# Fitting a nanobody to a Streptomyces DUF7683 protein

A protein surface that mixes greasy side chains, charges and exposed backbone poses a chemical problem: a binder must cover the nonpolar parts without stranding polar groups away from water. Here that surface belongs to a DUF7683 domain-containing protein from Streptomyces, and the binder is a 123-residue nanobody. All structures and binding outcomes below are computed rather than measured.

Target sequence: MRFLISRYANGADTPDSVADVFALSVDDASELLGIPPARITDVYPLKGAQADAFRRLTGIGLDLDRYEYFLEAEAD

Starting nanobody: ELQLVESGGGLVQAGGSLTVSCAASGFTLSSYIMGWSRQAPGKERELVAAIRTDGSTNYADTVKGRFTISRDNAKNTLYLQMNSLKPEDTAMYYCAASMIRSSTLIVDWYGYWGQGTQVTVSG

Here is the predicted structure of the unmutated complex.
């Protein structure tokens, strides 16, 4: 299982960046999303508490004024 | 705690060469994507080189063929060898680390940064 982050400028239909959060474990994602590992199957917005947790895990402060961010679990 | 400390900056004449270094502590730098960025006065920070966990590298077009990123895993140290320096290369150079793999050099995906070392190229 790997995790993709996508970034959309406000109002955009397509992301301006899609990237692999290769160092994010399933356990990290579970804590970040508040979802048991077995239930992480979808695309999840990163806002509020999720954005705060993402910053703690990656060092990256998400710019929620300019962008919307989504985390997607991808089976492989 | 994860720390990145750059050194080796200085004044160099156009056409010259310089190597800057970044000592990493609190983590194994080969487990992260490591990069060098630079910021000139009045300009945005730009990522100029990256080295991935597998050792593969990527360079901005503005430095390709002149700059070489490398690492010494035993010393936990990142390097940037800069050749054929131009006045336009004058900037504060920052070491950075990322948990995120992107196909393009995107500074926004780097979460950990050093304090920088100044490189000044006089022409």
């Amino acid at each position: 299982m790997r995790f993709l982050i996508s970034r959309y400028a406000n109002g955009a239909d397509t992301p301006d960046s899609v990237a692999d959060v290769f160092a994010l474990s399933v356990d990290d994602a579970s804590e970040l999303l508040g979802i048991p590992p077995a239930r992480i199957t979808d695309v999840y917005p990163l806002k509020g508490a999720q954005a705060d947790a993402f910053r703690r895990l990656t060092g990256i402060g998400l710019d929620l004024d300019r962008y919307e961010y989504f985390l997607e679990a991808e089976a492989d | 705690e994860l720390q990145l400390v750059e050194s080796g900056g200085g004044l160099v004449q156009a056409g010259g060469s310089l190597t800057v270094s970044c000592a990493a502590s609190g983590f194994t730098l080969s487990s992260y994507i490591m990069g060098w960025s630079r910021q000139a006065p009045g300009k945005e920070r730009e990522l100029v080189a990256a080295i991935r966990t597998d050792g593969s590298t990527n360079y901005a077009d503005t430095v390709k063929g002149r700059f070489t990123i490398s690492r010494d895993n035993a010393k936990n140290t990142l390097y940037l060898q800069m050749n054929s320096l131009k006045p336009e290369d004058t900037a504060m150079y920052y070491c950075a680390a990322s948990m995120i793999r992107s196909s393009t050099l995107i500074v926004d995906w780097y979460g950990y940064w050093g304090q920088g070392t100044q490189v000044t190229v006089s022409g």

Numbering runs sequentially along each chain, not by an antibody convention. At the start, the binder's CDR3 loop makes backbone hydrogen bonds with target Asp20 and Phe22, while CDR1 and CDR2 also touch Phe22. Each design is compared with the working design, the best so far, and a mutation carries forward only where stated.

## CDR3 along the target strand

Binder Thr104 has no lasting contact with the target. Claim: Thr104Asp is predicted to bind better than the starting design. Agree or disagree?

Result: Disagree; it is predicted to bind far worse. No reliable bound arrangement emerges. One possible cause is repulsion between the new carboxylate and nearby target Asp16.

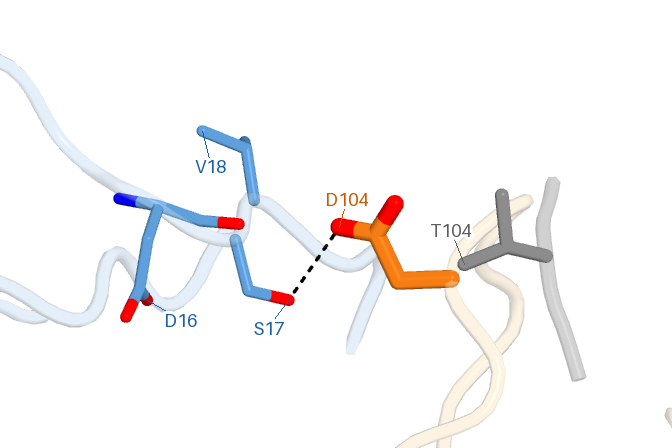
Thr104Asp near target Asp16, Ser17 and Val18, with the old side chain gray, the new one orange and target residues blue. The close-ups each come from a single predicted structure, whose polar contacts are dashed; the text counts only contacts that most of the models share.

Binder Ser102 grazes target Ala19. Compare Ser102Phe with the working design: which is expected to bind more tightly?

Result: The working design, by a wide margin. The variant cannot be placed on the target with confidence, perhaps because a ring is too bulky so close to the strand.

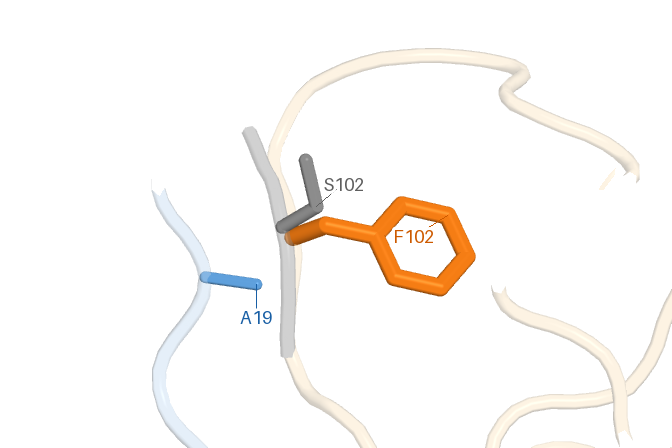
Ser102Phe beside target Ala19.

Binder Ile100 rests against target Ala19, Val21 and Ile60. Suppose Ile100Leu is swapped in. Would that be an upgrade for predicted binding?

Result: Yes, an upgrade, and Leu100 joins the working design. It keeps those partners and reaches Phe54 in a target helix, suggesting that branching farther from the backbone suits this hydrophobic pocket. Binder Arg101 also gains packing against target Asp20, while binder Ser102 settles against Ala19 and hydrogen-bonds to the Val18 backbone.

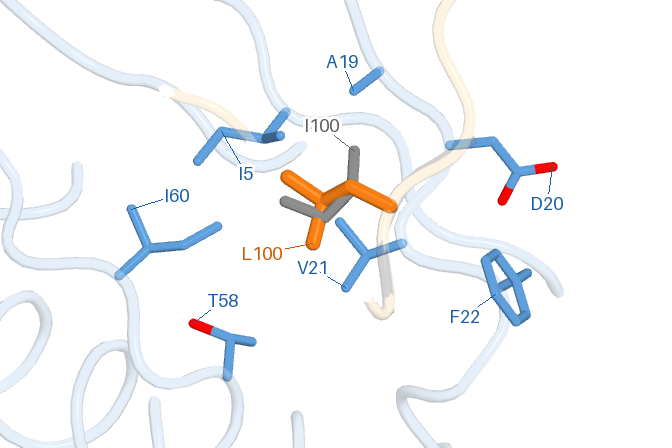
Ile100Leu among target Ile5, Ala19, Asp20, Val21, Phe22, Thr58 and Ile60.

Binder Ile106 only brushes target Arg7 and Ser17. Gain, loss or no change from Ile106Leu?

Result: No appreciable change in predicted binding, so isoleucine stays. Leucine makes the same glancing contacts, probably too slight to distinguish the isomers. Binder Arg101 loses its packing against target Asp20 at no evident cost.

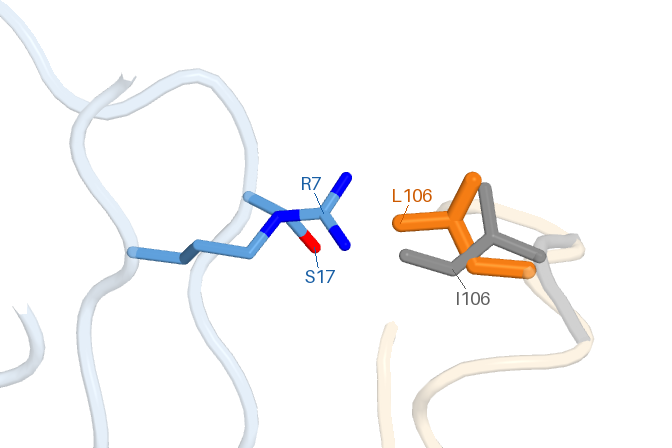
Ile106Leu with target Arg7 and Ser17.

## Around the target's Phe22 loop

Binder Arg52, in CDR2, has no consistent target partner. Could Arg52Tyr give the binder a tighter hold?

Result: Yes, a tighter hold is predicted, and Tyr52 is carried forward. The contacts do not explain why: tyrosine also lacks a steady partner, and binder Arg101 loses both its salt bridge and its packing with target Asp20.

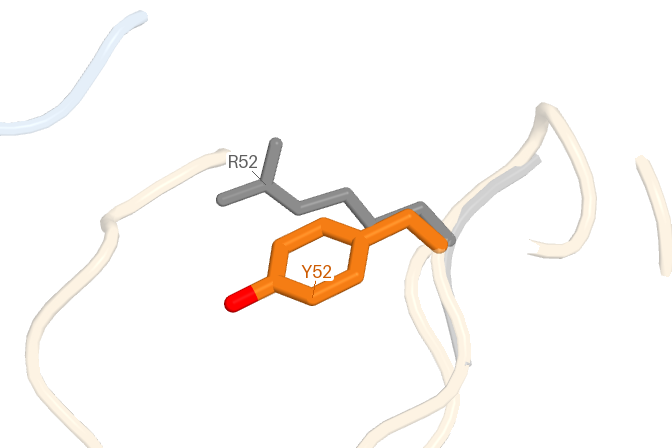
Arg52Tyr, with no target residue close enough to draw.

Binder Met99, in CDR3, lies against target Ala23 and Thr58 and shares a backbone hydrogen bond with Phe22. Claim: Met99Ala is a better predicted binder than the working design. Agree or disagree?

Result: Disagree; it is about equal, and methionine stays. Alanine keeps the backbone bond but gives up the side-chain packing. Binder Leu100 now touches target Thr58, which may compensate.

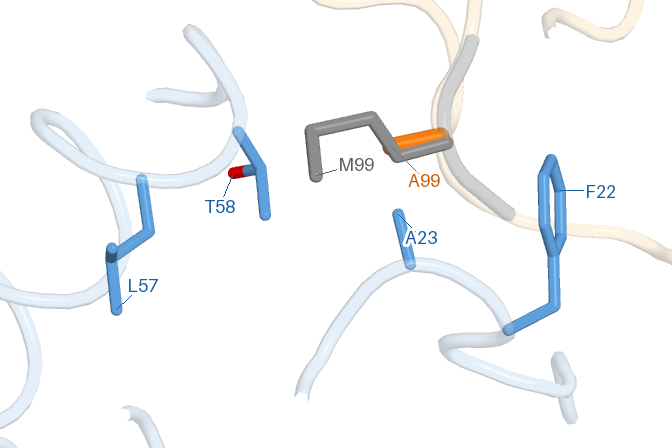
Met99Ala with target Phe22, Ala23, Leu57 and Thr58.

Binder Thr53, in CDR2, leans on target Phe22. Which should bind more tightly, the Thr53Trp variant or the working design?

Result: The working design is predicted to. Tryptophan still meets Phe22 but finds no additional partner, so its bulk may be awkward to accommodate for little return.

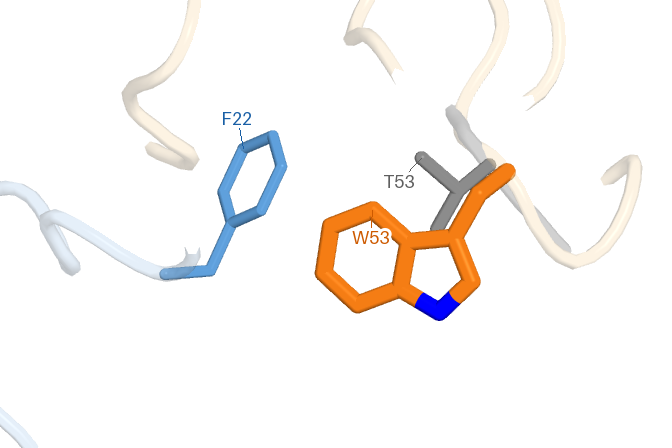
Thr53Trp beside target Phe22.

Binder Ser98, early in CDR3, makes only faint contact with target Phe22. Suppose Ser98Gln is introduced. Would that be an upgrade?

Result: No, a large predicted downgrade. The complex is too uncertain for its contacts to be read. The longer side chain may crowd the base of CDR3 and displace the residues that follow.

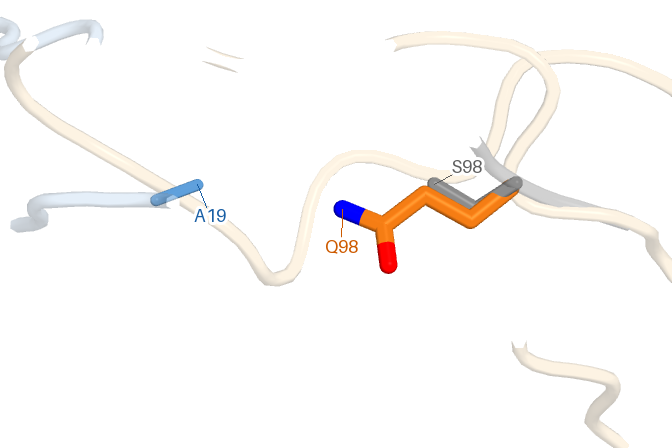
Ser98Gln overlaid on the working design's pose, near target Ala19.

Binder Met99 still spans target Ala23 and Thr58, with its backbone bonded to Phe22. Gain, loss or no change from Met99Phe?

Result: A loss in predicted binding. Phenylalanine retains these contacts and adds target Leu57, so touching more residues need not mean a better fit. A rigid ring may sit less comfortably here than flexible methionine or small alanine.

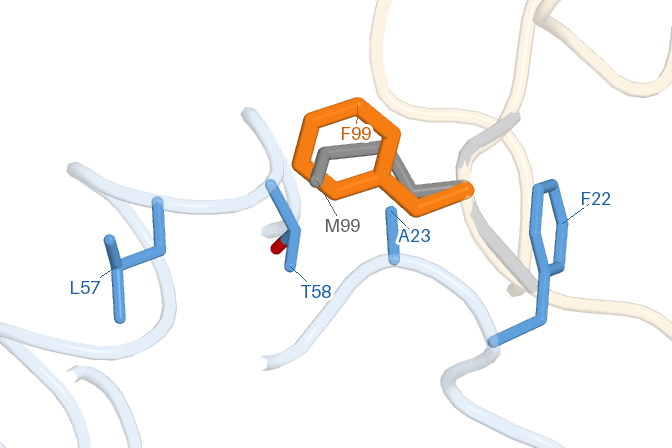
Met99Phe with target Phe22, Ala23, Leu57 and Thr58.

## The sheet face and the neighboring pocket

Binder Asp108, in CDR3, lies against target Arg7 and forms a salt bridge with it. Could Asp108Thr tighten the binder's hold?

Result: No, the predicted hold is far looser, with no dependable binding geometry. Neutral threonine cannot form the salt bridge, which suggests that this charge pair helps position the loop.

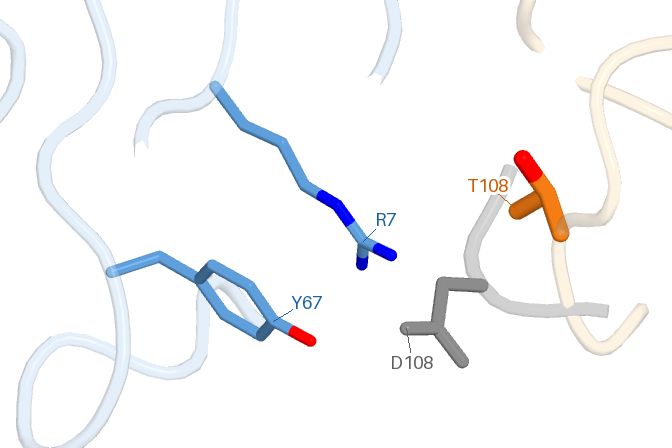
Asp108Thr overlaid on the working design's pose, with target Arg7 and Tyr67.

Binder Leu100 nestles among target Ala19, Val21, Phe54 and Ile60. Claim: Leu100Trp improves on the working design's predicted binding. Agree or disagree?

Result: Disagree; it is expected to bind far worse, and no convincing complex forms. A pocket that accepts isoleucine and favors leucine probably lacks room for an indole.

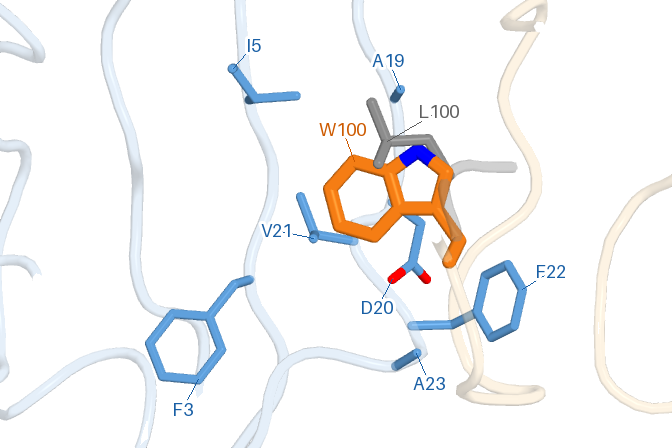
Leu100Trp overlaid on the working design's pose, among target Phe3, Ile5 and Ala19 through Ala23.

Binder Trp109, in CDR3, covers target Ile5, Arg7, Ser17, Ala19 and Tyr69 and hydrogen-bonds to Ser17. Compare Trp109Glu with the working design: which has the tighter modelled binding?

Result: The working design, by far. The variant's placement is unresolved. Glutamate likely fails to replace the broad ring surface, and it would bring a charge onto a partly nonpolar patch.

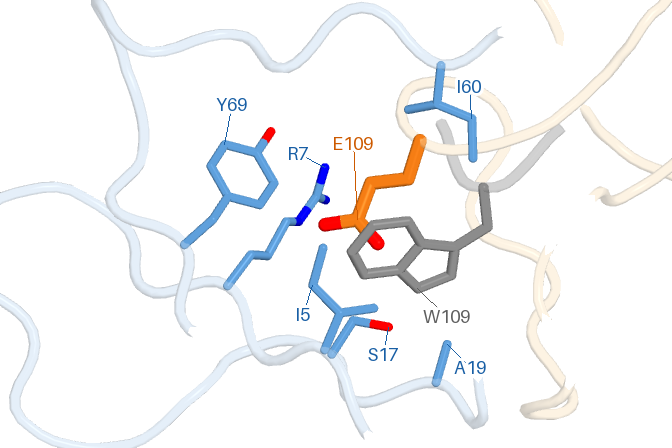
Trp109Glu overlaid on the working design's pose, with target Ile5, Arg7, Ser17, Ala19, Ile60 and Tyr69.

Binder Ile106 skims target Arg7 and Ser17. Gain, loss or no change from Ile106Pro?

Result: A large predicted loss. Proline presses against target Ser17, but binder Ile33 and Thr53 lose their packing with target Phe22, as does binder Met99 with target Ala23. Since leucine is tolerated here, proline's constrained backbone may be reshaping CDR3 and shifting the binder.

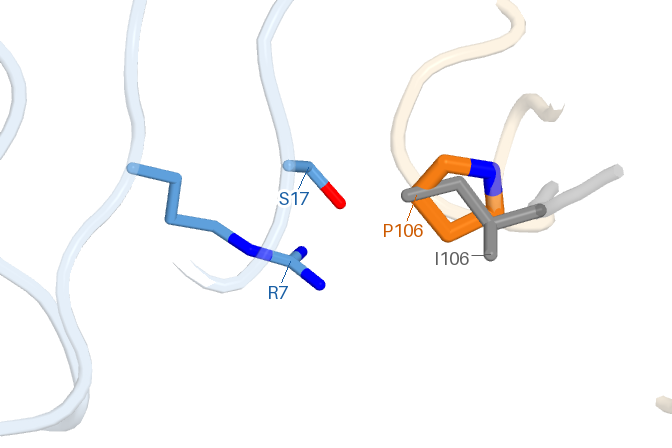
Ile106Pro with target Arg7 and Ser17.

## CDR1 and CDR2 beside Phe22

Binder Ser31, in CDR1, scarcely reaches target Phe22. Suppose Ser31Ala is swapped in. Would that be an upgrade?

Result: No, the prediction is more of a wash, and serine stays. Alanine's contact is just as marginal, so the hydroxyl appears to contribute little.

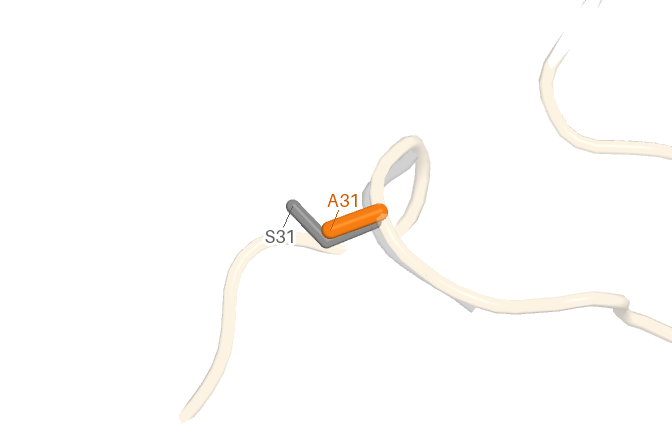
Ser31Ala, with no target residue near enough to be shown.

Binder Ile33, also in CDR1, sits against target Phe22. Could Ile33Thr give a tighter hold?

Result: Yes, the computed hold is tighter, and Thr33 enters the working design. Threonine only grazes Phe22, but binder Ser102 and Thr104 both gain hydrogen bonds to target Ser17, and Thr104 also packs against it. The smaller residue may let CDR3 settle closer to the strand.

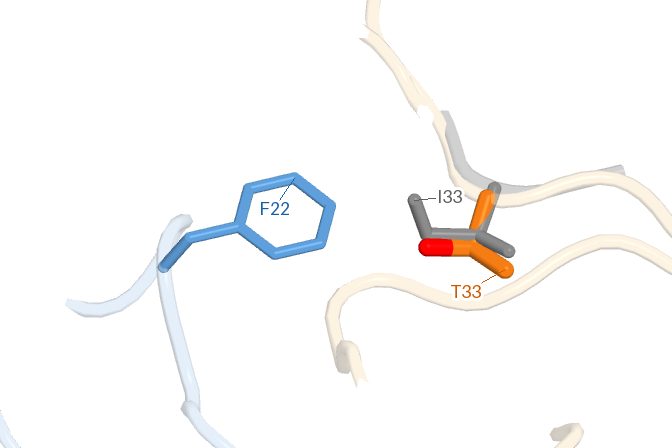
Ile33Thr beside target Phe22.

With Thr33 in place, binder Thr53 still contacts target Phe22. Claim: in this setting, Thr53Trp is predicted to bind better than the working design. Agree or disagree?

Result: Disagree; predicted binding is again worse. Tryptophan keeps the Phe22 contact, and binder Tyr112 gains a hydrogen bond to the target Thr58 backbone, but binder Leu100 loses target Phe54. Accommodating the large ring may disturb the fit in the pocket.

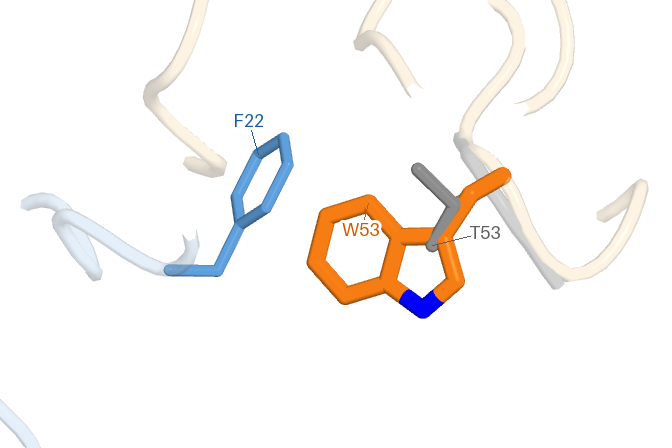
Thr53Trp in the Thr33 background, beside target Phe22.

## The whole interface

The best design of the series is Ile33Thr/Arg52Tyr/Ile100Leu. It is predicted to bind far better than the start, and its interface is modelled with confidence.

Its sequence: ELQLVESGGGLVQAGGSLTVSCAASGFTLSSYTMGWSRQAPGKERELVAAIYTDGSTNYADTVKGRFTISRDNAKNTLYLQMNSLKPEDTAMYYCAASMLRSSTLIVDWYGYWGQGTQVTVSG

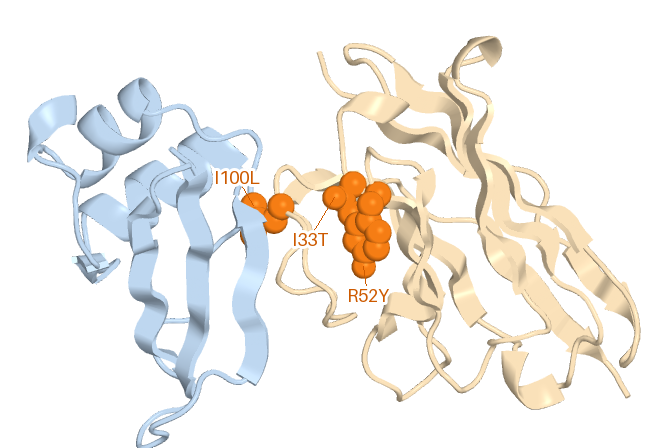
The final complex, with the target pale blue, the binder pale orange and side chains that differ from the start as orange spheres.

The predictions favor a binder whose CDR3 carries most of the interface. The backbones of binder residues 99 and 101 pair with target Phe22 and Asp20, and between them a medium-sized aliphatic residue, Leu100, reaches target Phe54. A broad aromatic at binder position 109 covers the sheet, and an acidic residue at 108 pairs with target Arg7. The binder's small, polar Ser102 and Thr104 hydrogen-bond to target Ser17, while its Tyr112 rests on target Thr58 and Gly59.

Around target Phe22, the predictions favor modest side chains, with threonine at binder positions 33 and 53 and either methionine or alanine at 99. They also prefer tyrosine to arginine at 52, for no clear structural reason. They argue against large rings at binder positions 53, 99, 100 and 102, glutamine at 98, negative charge at 104 or 109, proline at 106, and giving up the carboxylate at 108.